Student: The target is a bacterial GIY-YIG nuclease family protein, or possibly one domain of it, with this sequence: MAVKRKTWLVYIVQCEDGTLYTGITNRLEHRLAMHNLGKGARYTQSRRPVTLVYQQNARNKSFAAKKEARIKSLSRQEKLTLIRKTSLNREPG

The starting binder is a nanobody: QVQLVESGGGLVQTGDSLRLSCAASGRTDGIDGMGWFRQAPGKERELVAAINLLIGRTYYADFAKGRFTISRDNAKNMLYLRMSSLKPEDTAVYYCAASKSVLTLHKVEKVAYWGQGTQVTVSS

Here is the predicted structure of the unmutated complex.
């Protein structure tokens, strides 16, 4: 019997005011729902609704956290470039 | 400032197709949502279709699904609405709209920029 693997990932959501928020999770649908219920992060609580604009699988939580830190260090324009490239060329995890 | 100029409206017959165009100019570097609204006489302005310019995701009002297609030419800063199987009920002024985020396009009062509108009239 195969056990379905929960995959860690880094994601970016776009908030209602146009700003971007980066996080990690292994339960993406649940995490997005929590953001939209105001139970996700302080940043997104006052900027709801949010919508997913980027995701990238990671081998484990540690790699997801490294990817998160790298993305958080990017400028807004660099984040937009990343988002646009991935939307055109989606890669499997 | 962002300027939006619509074109392509006109008089057509039931069942016809029509393509609306919207030219965007000015400082568009903060505009991640665009869409089309319409307003028939005596009715409220309503969303027809929207596109998230970051990821290409599209949204359609129920009356538009299967008949209308929103698209964008990024190189030309053009937004399009292809309308097919037109009905008299589609008669309205059609407006191009733009905002920082597609998420504000669900409410008319949150739209940042409007075009002047183009009339579409569908005769029986």
């Amino acid at each position: 019997m195969a056990v379905k693997r929960k995959t860690w990932l880094v994601y970016i959501v776009q908030c209602e005011d146009g700003t971007l928020y980066t996080g990690i999770t292994n339960r993406l649908e649940h995490r997005l729902a929590m953001h939209n219920l105001g139970k996700g992060a302080r940043y997104t609580q006052s900027r709801r609704p949010v919508t997913l604009v980027y995701q990238q699988n990671a081998r484990n939580k540690s790699f997801a956290a490294k990817k998160e830190a790298r993305i958080k260090s990017l400028s807004r324009q660099e984040k937009l470039t990343l988002i646009r490239k991935t939307s055109l060329n989606r890669e499997p995890g | 400032q962002v300027q939006l100029v619509e074109s392509g409206g006109g008089l057509v017959q039931t069942g016809d197709s029509l393509r609306l165009s919207c030219a965007a100019s000015g400082r568009t570097d903060g505009i991640d949502g665009m869409g089309w609204f319409r307003q028939a006489p005596g009715k409220e302005r309503e969303l027809v279709a929207a596109i998230n310019l970051l990821i290409g995701r599209t949204y359609y009002a129920d009356f538009a699904k299967g008949r209308f297609t929103i698209s964008r030419d990024n190189a030309k800063n053009m937004l399009y609405l292809r309308m097919s199987s037109l009905k008299p009920e589609d008669t309205a002024v059609y407006y191009c709209a733009a905002s920082k985020s597609v998420l504000t396009l669900h409410k008319v009062e949150k739209v940042a920029y409007w075009g002047q509108g183009t009339q579409v009239t569908v005769s029986s």

Where do the two meet?

Tutor: The site spans the target's strand residues Q14, C15, G18, L20 and T51 to V53, its loop residues E16, D17, P49 and V50, and its helical residues R76, L80, I83, R84 and S87. All three of the nanobody's binding loops, the CDRs, reach it. Numbering runs sequentially along each chain, with no antibody scheme. The structures are predictions, and binding is judged by a computed score, with nothing measured at the bench. Each round is compared with the parent, the best design so far.

Student: The first round changes L to Y at position 54 of the binder, in CDR2. The leucine rests against the target's L80 and I83. What happens?

Tutor: The variant is predicted to bind far worse, and it has no reliable pose. Leucine suits those greasy helix residues, and tyrosine's long, rigid ring may not fit the same space.

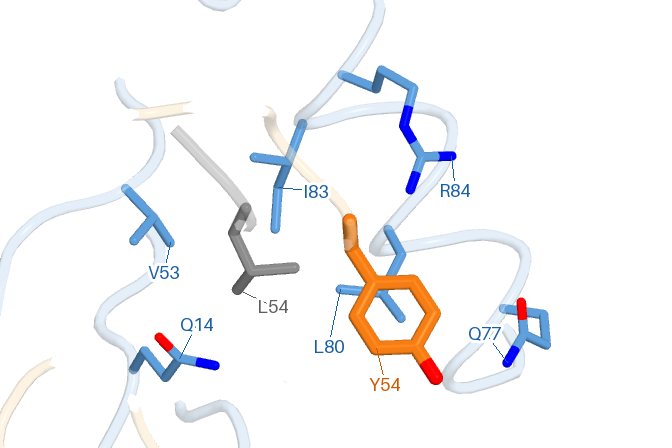
L to Y at position 54 near the target's V53, L80, I83 and R84, with the old side chain gray, the new one orange and target residues blue. Here and below, any dashes link polar atoms that lie close in one sampled model; the text goes by what most predictions agree on, which may be fewer bonds.

Student: What about D to Y at position 32? That CDR1 aspartate forms a salt bridge with the target's R76.

Tutor: It is inferior by the score, and its placement on the target is uncertain. Tyrosine adds bulk and removes a charge, and this round cannot separate the two effects.

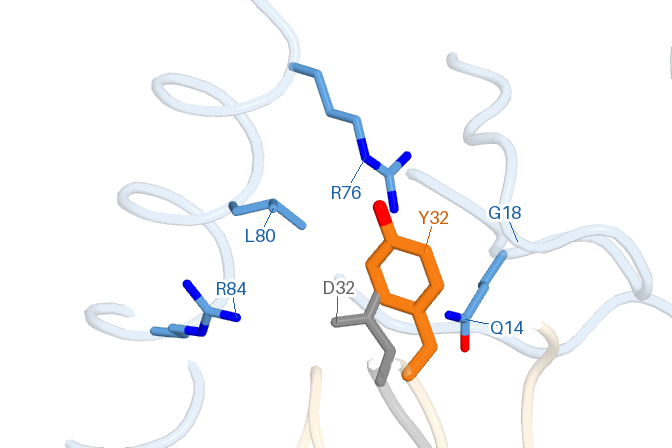
D to Y at position 32, overlaid on the parent's pose, near the target's Q14, R76 and R84.

Student: And D to E at position 32, the same partner of the target's R76?

Tutor: That is expected to reduce affinity sharply, with no dependable pose. Glutamate keeps the charge, so an acid alone is not enough. Its extra length may be the trouble, which would suggest this spot prefers a compact side chain.

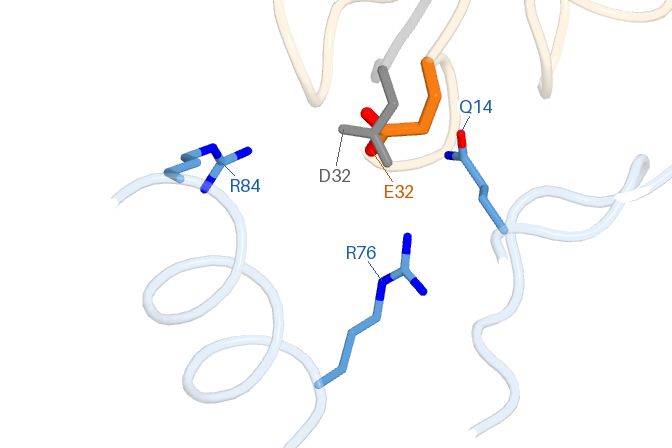
D to E at position 32, with the target's Q14, R76 and R84.

Student: Next is L to F at position 54, the leucine lying on the target's L80 and I83.

Tutor: This is computed to be highly unfavorable, and no convincing complex emerges. Phenylalanine lacks tyrosine's hydroxyl yet also fares badly, so the ring itself is the likely problem.

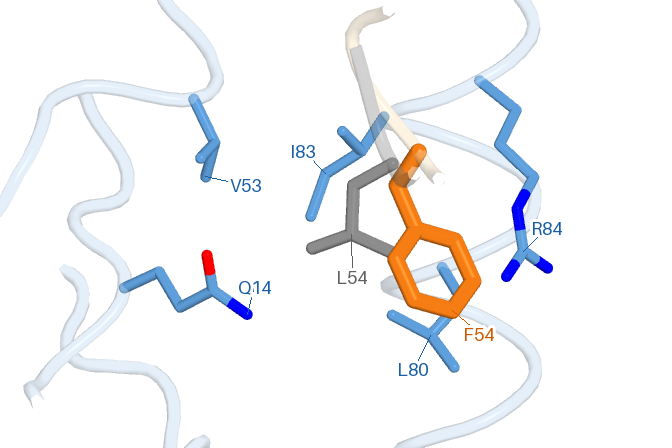
L to F at position 54, overlaid on the parent's pose, near the target's V53, L80 and I83.

Student: In CDR3, S101 only grazes the target's Q14, C15, E16 and G18. How does S to F at position 101 fare?

Tutor: Predicted binding is much worse, and the binder finds no clear position. Light contact need not mean spare room. The serine may sit in a gap too narrow for a ring.

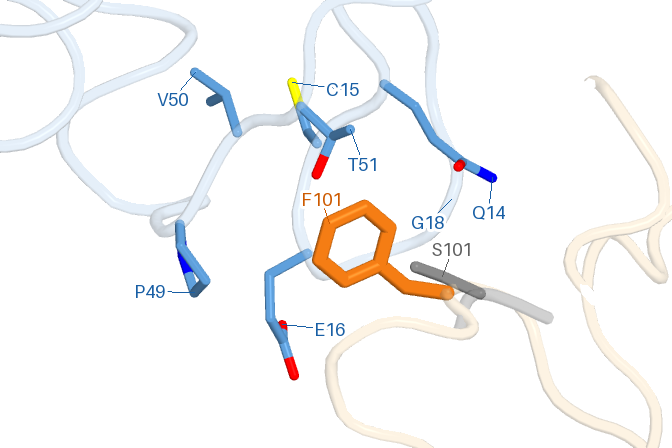
S to F at position 101, with the target's Q14, C15, E16 and G18.

Student: Now T to Q at position 104, also in CDR3. The threonine leans on the target's E16.

Tutor: This one is expected to be a stronger binder, and it becomes the parent. Q104 keeps that contact and adds a hydrogen bond to the backbone of E16, probably helped by its longer reach. Elsewhere, the binder's S101 settles against the target's Q14, and the binder's K110 against E16.

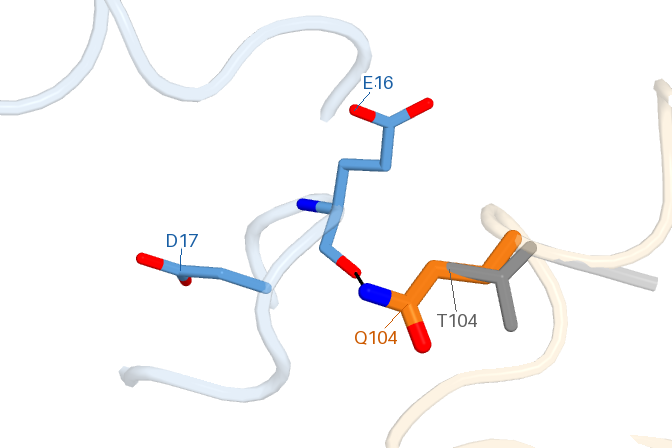
T to Q at position 104, beside the target's E16 and D17.

Student: Then Q to Y at position 104, replacing the glutamine that touches the target's E16 and bonds to its backbone?

Tutor: By the score it is far inferior, and the pose is unresolved. A stiff ring probably cannot follow the path that a slim, flexible side chain takes along this acidic loop.

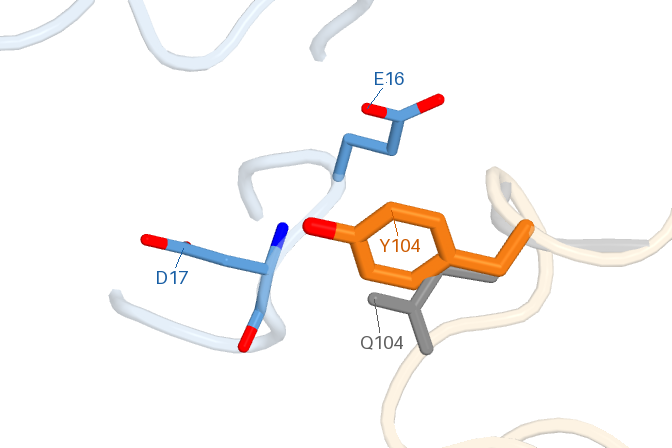
Q to Y at position 104, overlaid on the parent's pose, beside the target's E16 and D17.

Student: What does S to F at position 101 do in this parent? Here the serine contacts the target's Q14 and hydrogen-bonds to the backbone of E16.

Tutor: Again it is predicted to bind far worse, without a trustworthy pose. The same outcome in two parents supports the idea that this position has little room.

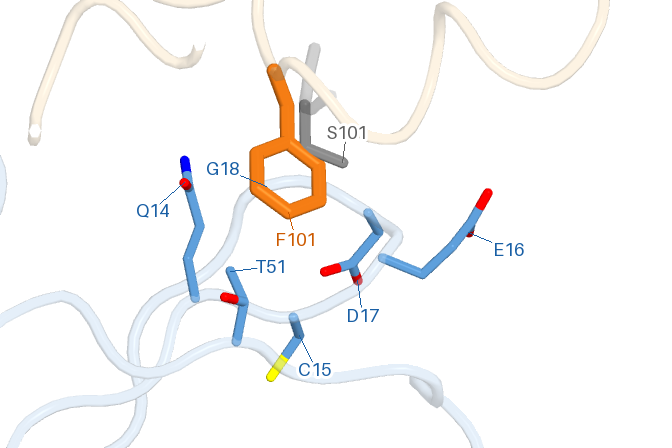
S to F at position 101, with the target's Q14, E16 and D17.

Student: Consider L to Q at position 103. This CDR3 leucine nestles among the target's C15, E16, P49, V50 and T51.

Tutor: The change is expected to enhance affinity and is carried forward. Q103 hydrogen-bonds to the backbone of the target's Q14 and P49 while still touching E16, P49 and T51. The pocket seems to offer backbone groups that an amide can satisfy and leucine cannot.

Other contacts shift too. The binder's D32 gains a hydrogen bond to Q14, and its K100 meets the target's D17. Its R57 loses a hydrogen bond to T51, and the close packing of S101 on Q14 and K110 on E16 goes.

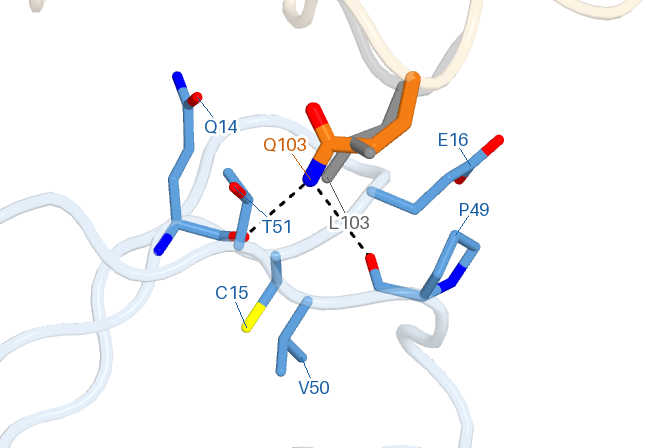
L to Q at position 103, among the target's Q14, E16, P49 and T51.

Student: This round pairs I to D at position 55 with K to Y at position 110. I55, in CDR2, touches the target's V53, and K110, in CDR3, makes a salt bridge with its E16.

Tutor: Together they are computed to be strongly unfavorable, leaving no credible pose. Aspartate would put a charge against a hydrophobic residue, and tyrosine gives up the salt bridge. Either or both could be responsible.

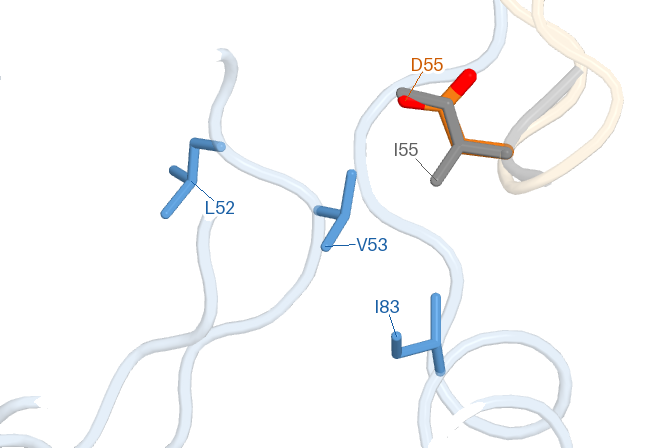
I to D at position 55, overlaid on the parent's pose, near the target's L52, V53 and I83.

Student: How about I to F at position 55 with Q to R at position 104? The isoleucine sits on the target's V53, and the glutamine lies along E16, bonded to its backbone.

Tutor: That design is expected to be a much weaker binder. Yet F55 still touches V53, and R104 keeps both contacts with E16 and adds a salt bridge to it. The contacts don't explain the drop, and neither change can be singled out.

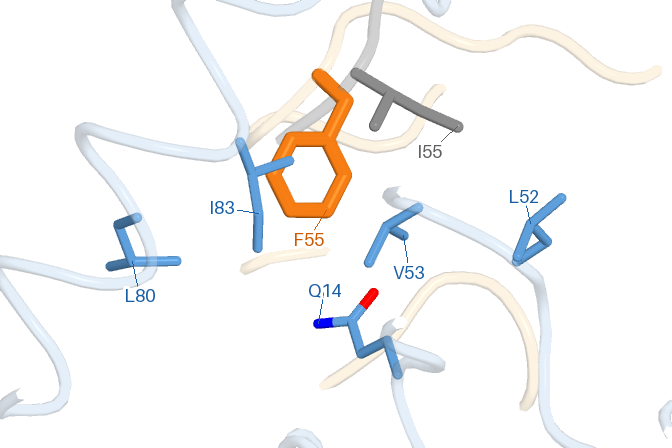
I to F at position 55, with the target's V53, L80 and I83.

Student: Next come D to L at position 32 and I to V at position 55. The aspartate pairs with the target's R76 and hydrogen-bonds to Q14, while the isoleucine contacts V53.

Tutor: The pair is superior by the score, so both enter the parent. L32 only brushes the target's Q14, G18, R76, L80 and R84, and V55 stays on V53. The binder's L54 now reaches R84, and its R57 hydrogen-bonds to T51 and the backbone of L52, though Q103 no longer leans on T51.

Perhaps CDR2 seats better, but the credit cannot be divided. The salt bridge to R76 is evidently dispensable here, and leucine has roughly aspartate's compact, branched shape.

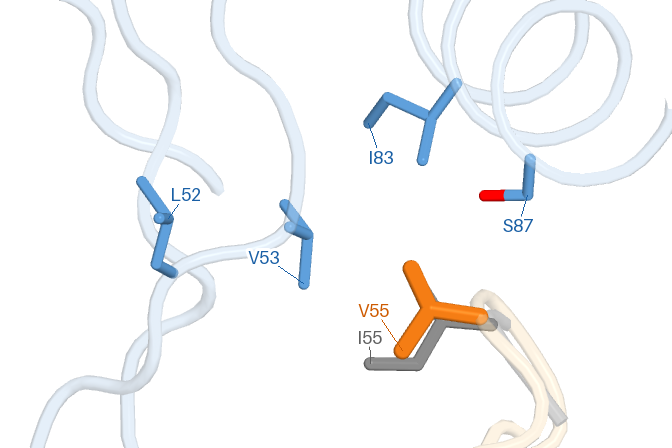
I to V at position 55, near the target's V53, I83 and S87.

Student: What about Q to L at position 103? The glutamine bonds to the backbone of the target's Q14 and P49, and rests against E16 and P49.

Tutor: A large loss of affinity is predicted, and the pose becomes unreliable. Leucine's side chain cannot form hydrogen bonds, which is the likely reason and agrees with the opposite swap earlier.

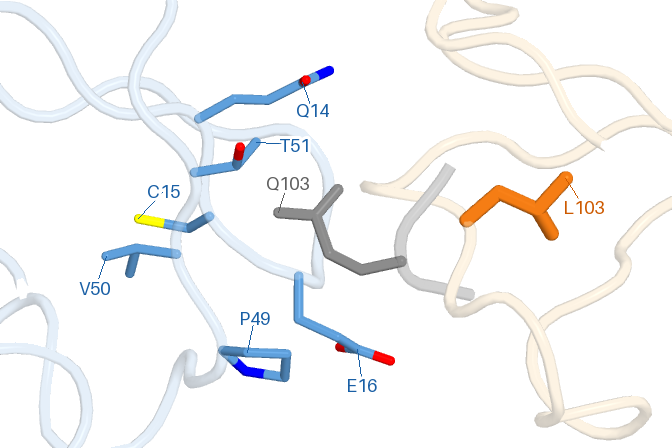
Q to L at position 103, overlaid on the parent's pose, among the target's Q14, E16 and P49.

Student: And H to F at position 106, a CDR3 residue with no steady contact with the target?

Tutor: It is computed to be about neutral, so the parent stays. F106 makes no lasting contact either, which probably explains it. The binder's Q103 regains its contact with the target's T51, to no clear benefit.

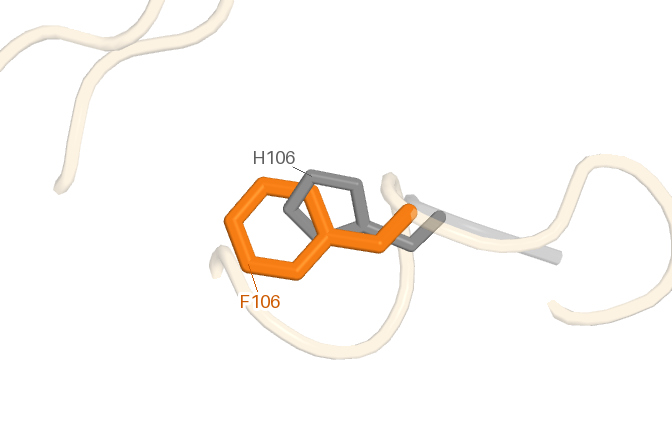
H to F at position 106, with no target residue close enough to draw.

Student: Now L to D at position 32 together with Q to L at position 103. L32 lightly touches the target around Q14 and R76, and Q103 bonds to the backbone of Q14 and P49.

Tutor: This variant is predicted to bind much worse. D32 restores the salt bridge to the target's R76, L103 lies against C15, E16, P49, V50 and T51, and the binder's S101 meets Q14. Those contacts apparently cannot replace glutamine's hydrogen bonds. The change at 103 is very unfavorable by the score even alone, so aspartate's share is unclear.

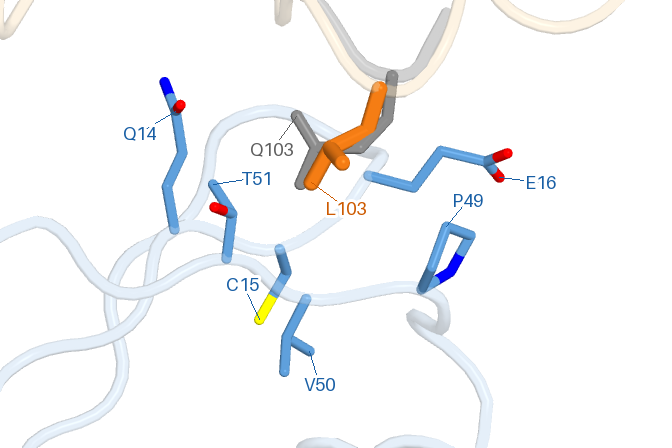
Q to L at position 103, with the target's C15, E16, P49, V50 and T51.

Student: What of I to V at position 31, in CDR1? The isoleucine has no consistent contact with the target.

Tutor: Expected affinity is essentially unchanged, and the parent is kept. V31 also makes no steady contact, so one less methyl group probably matters little.

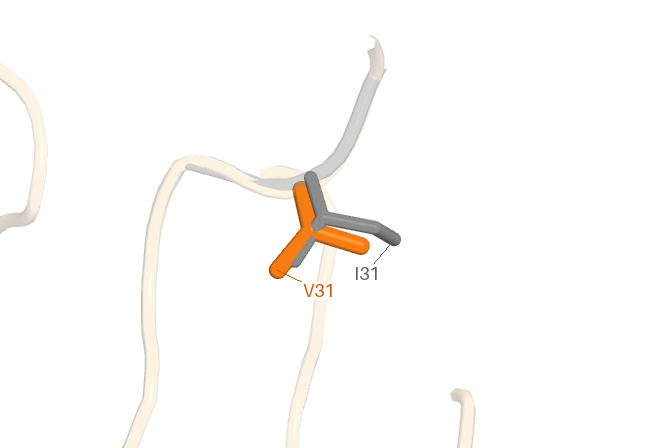
I to V at position 31, with no target residue near enough to show.

Student: Which design comes out best overall?

Tutor: The one with D to L at position 32, I to V at position 55, L to Q at position 103 and T to Q at position 104. It is predicted to bind far better than the start, with a confidently modelled interface.

Its sequence is: QVQLVESGGGLVQTGDSLRLSCAASGRTDGILGMGWFRQAPGKERELVAAINLLVGRTYYADFAKGRFTISRDNAKNMLYLRMSSLKPEDTAVYYCAASKSVQQLHKVEKVAYWGQGTQVTVSS

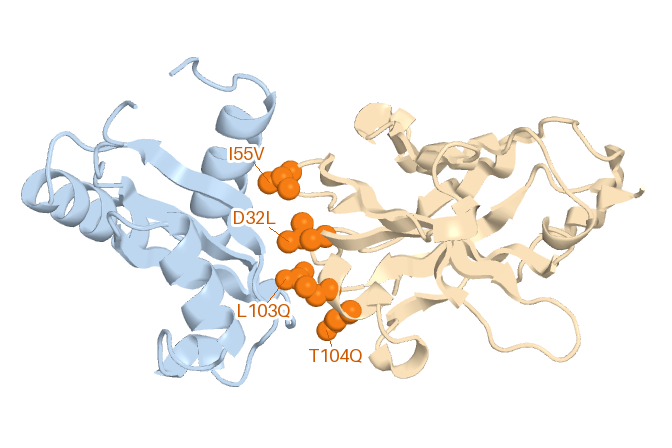
The whole final complex, with the target pale blue, the binder pale orange and side chains that differ from the start as orange spheres.

Student: So what does this target want from a binder?

Tutor: In CDR3, the predictions favor polar side chains that reach the target's backbone: glutamine at 103 for Q14 and P49, and glutamine at 104 and a small serine at 101 for E16. The binder's K100 and K110 meet the target's acidic D17 and E16, though neither lysine is tested alone.

In CDR2, they favor modest aliphatic residues, with leucine at 54 against the target's V53, L80, I83 and R84, and valine at 55 against V53. The binder's N52 and R57, never varied, add hydrogen bonds to the target's Q14, T51 and L52. Leucine at 32 is favored together with valine at 55, with no salt bridge to R76 required, while the changes at 31 and 106 make little difference.

The predictions argue against aromatic rings at 32, 54, 101 and 104, glutamate at 32 and leucine at 103. Aspartate or phenylalanine at 55, arginine at 104 and tyrosine at 110 are suspect too, but only as members of unfavorable pairs.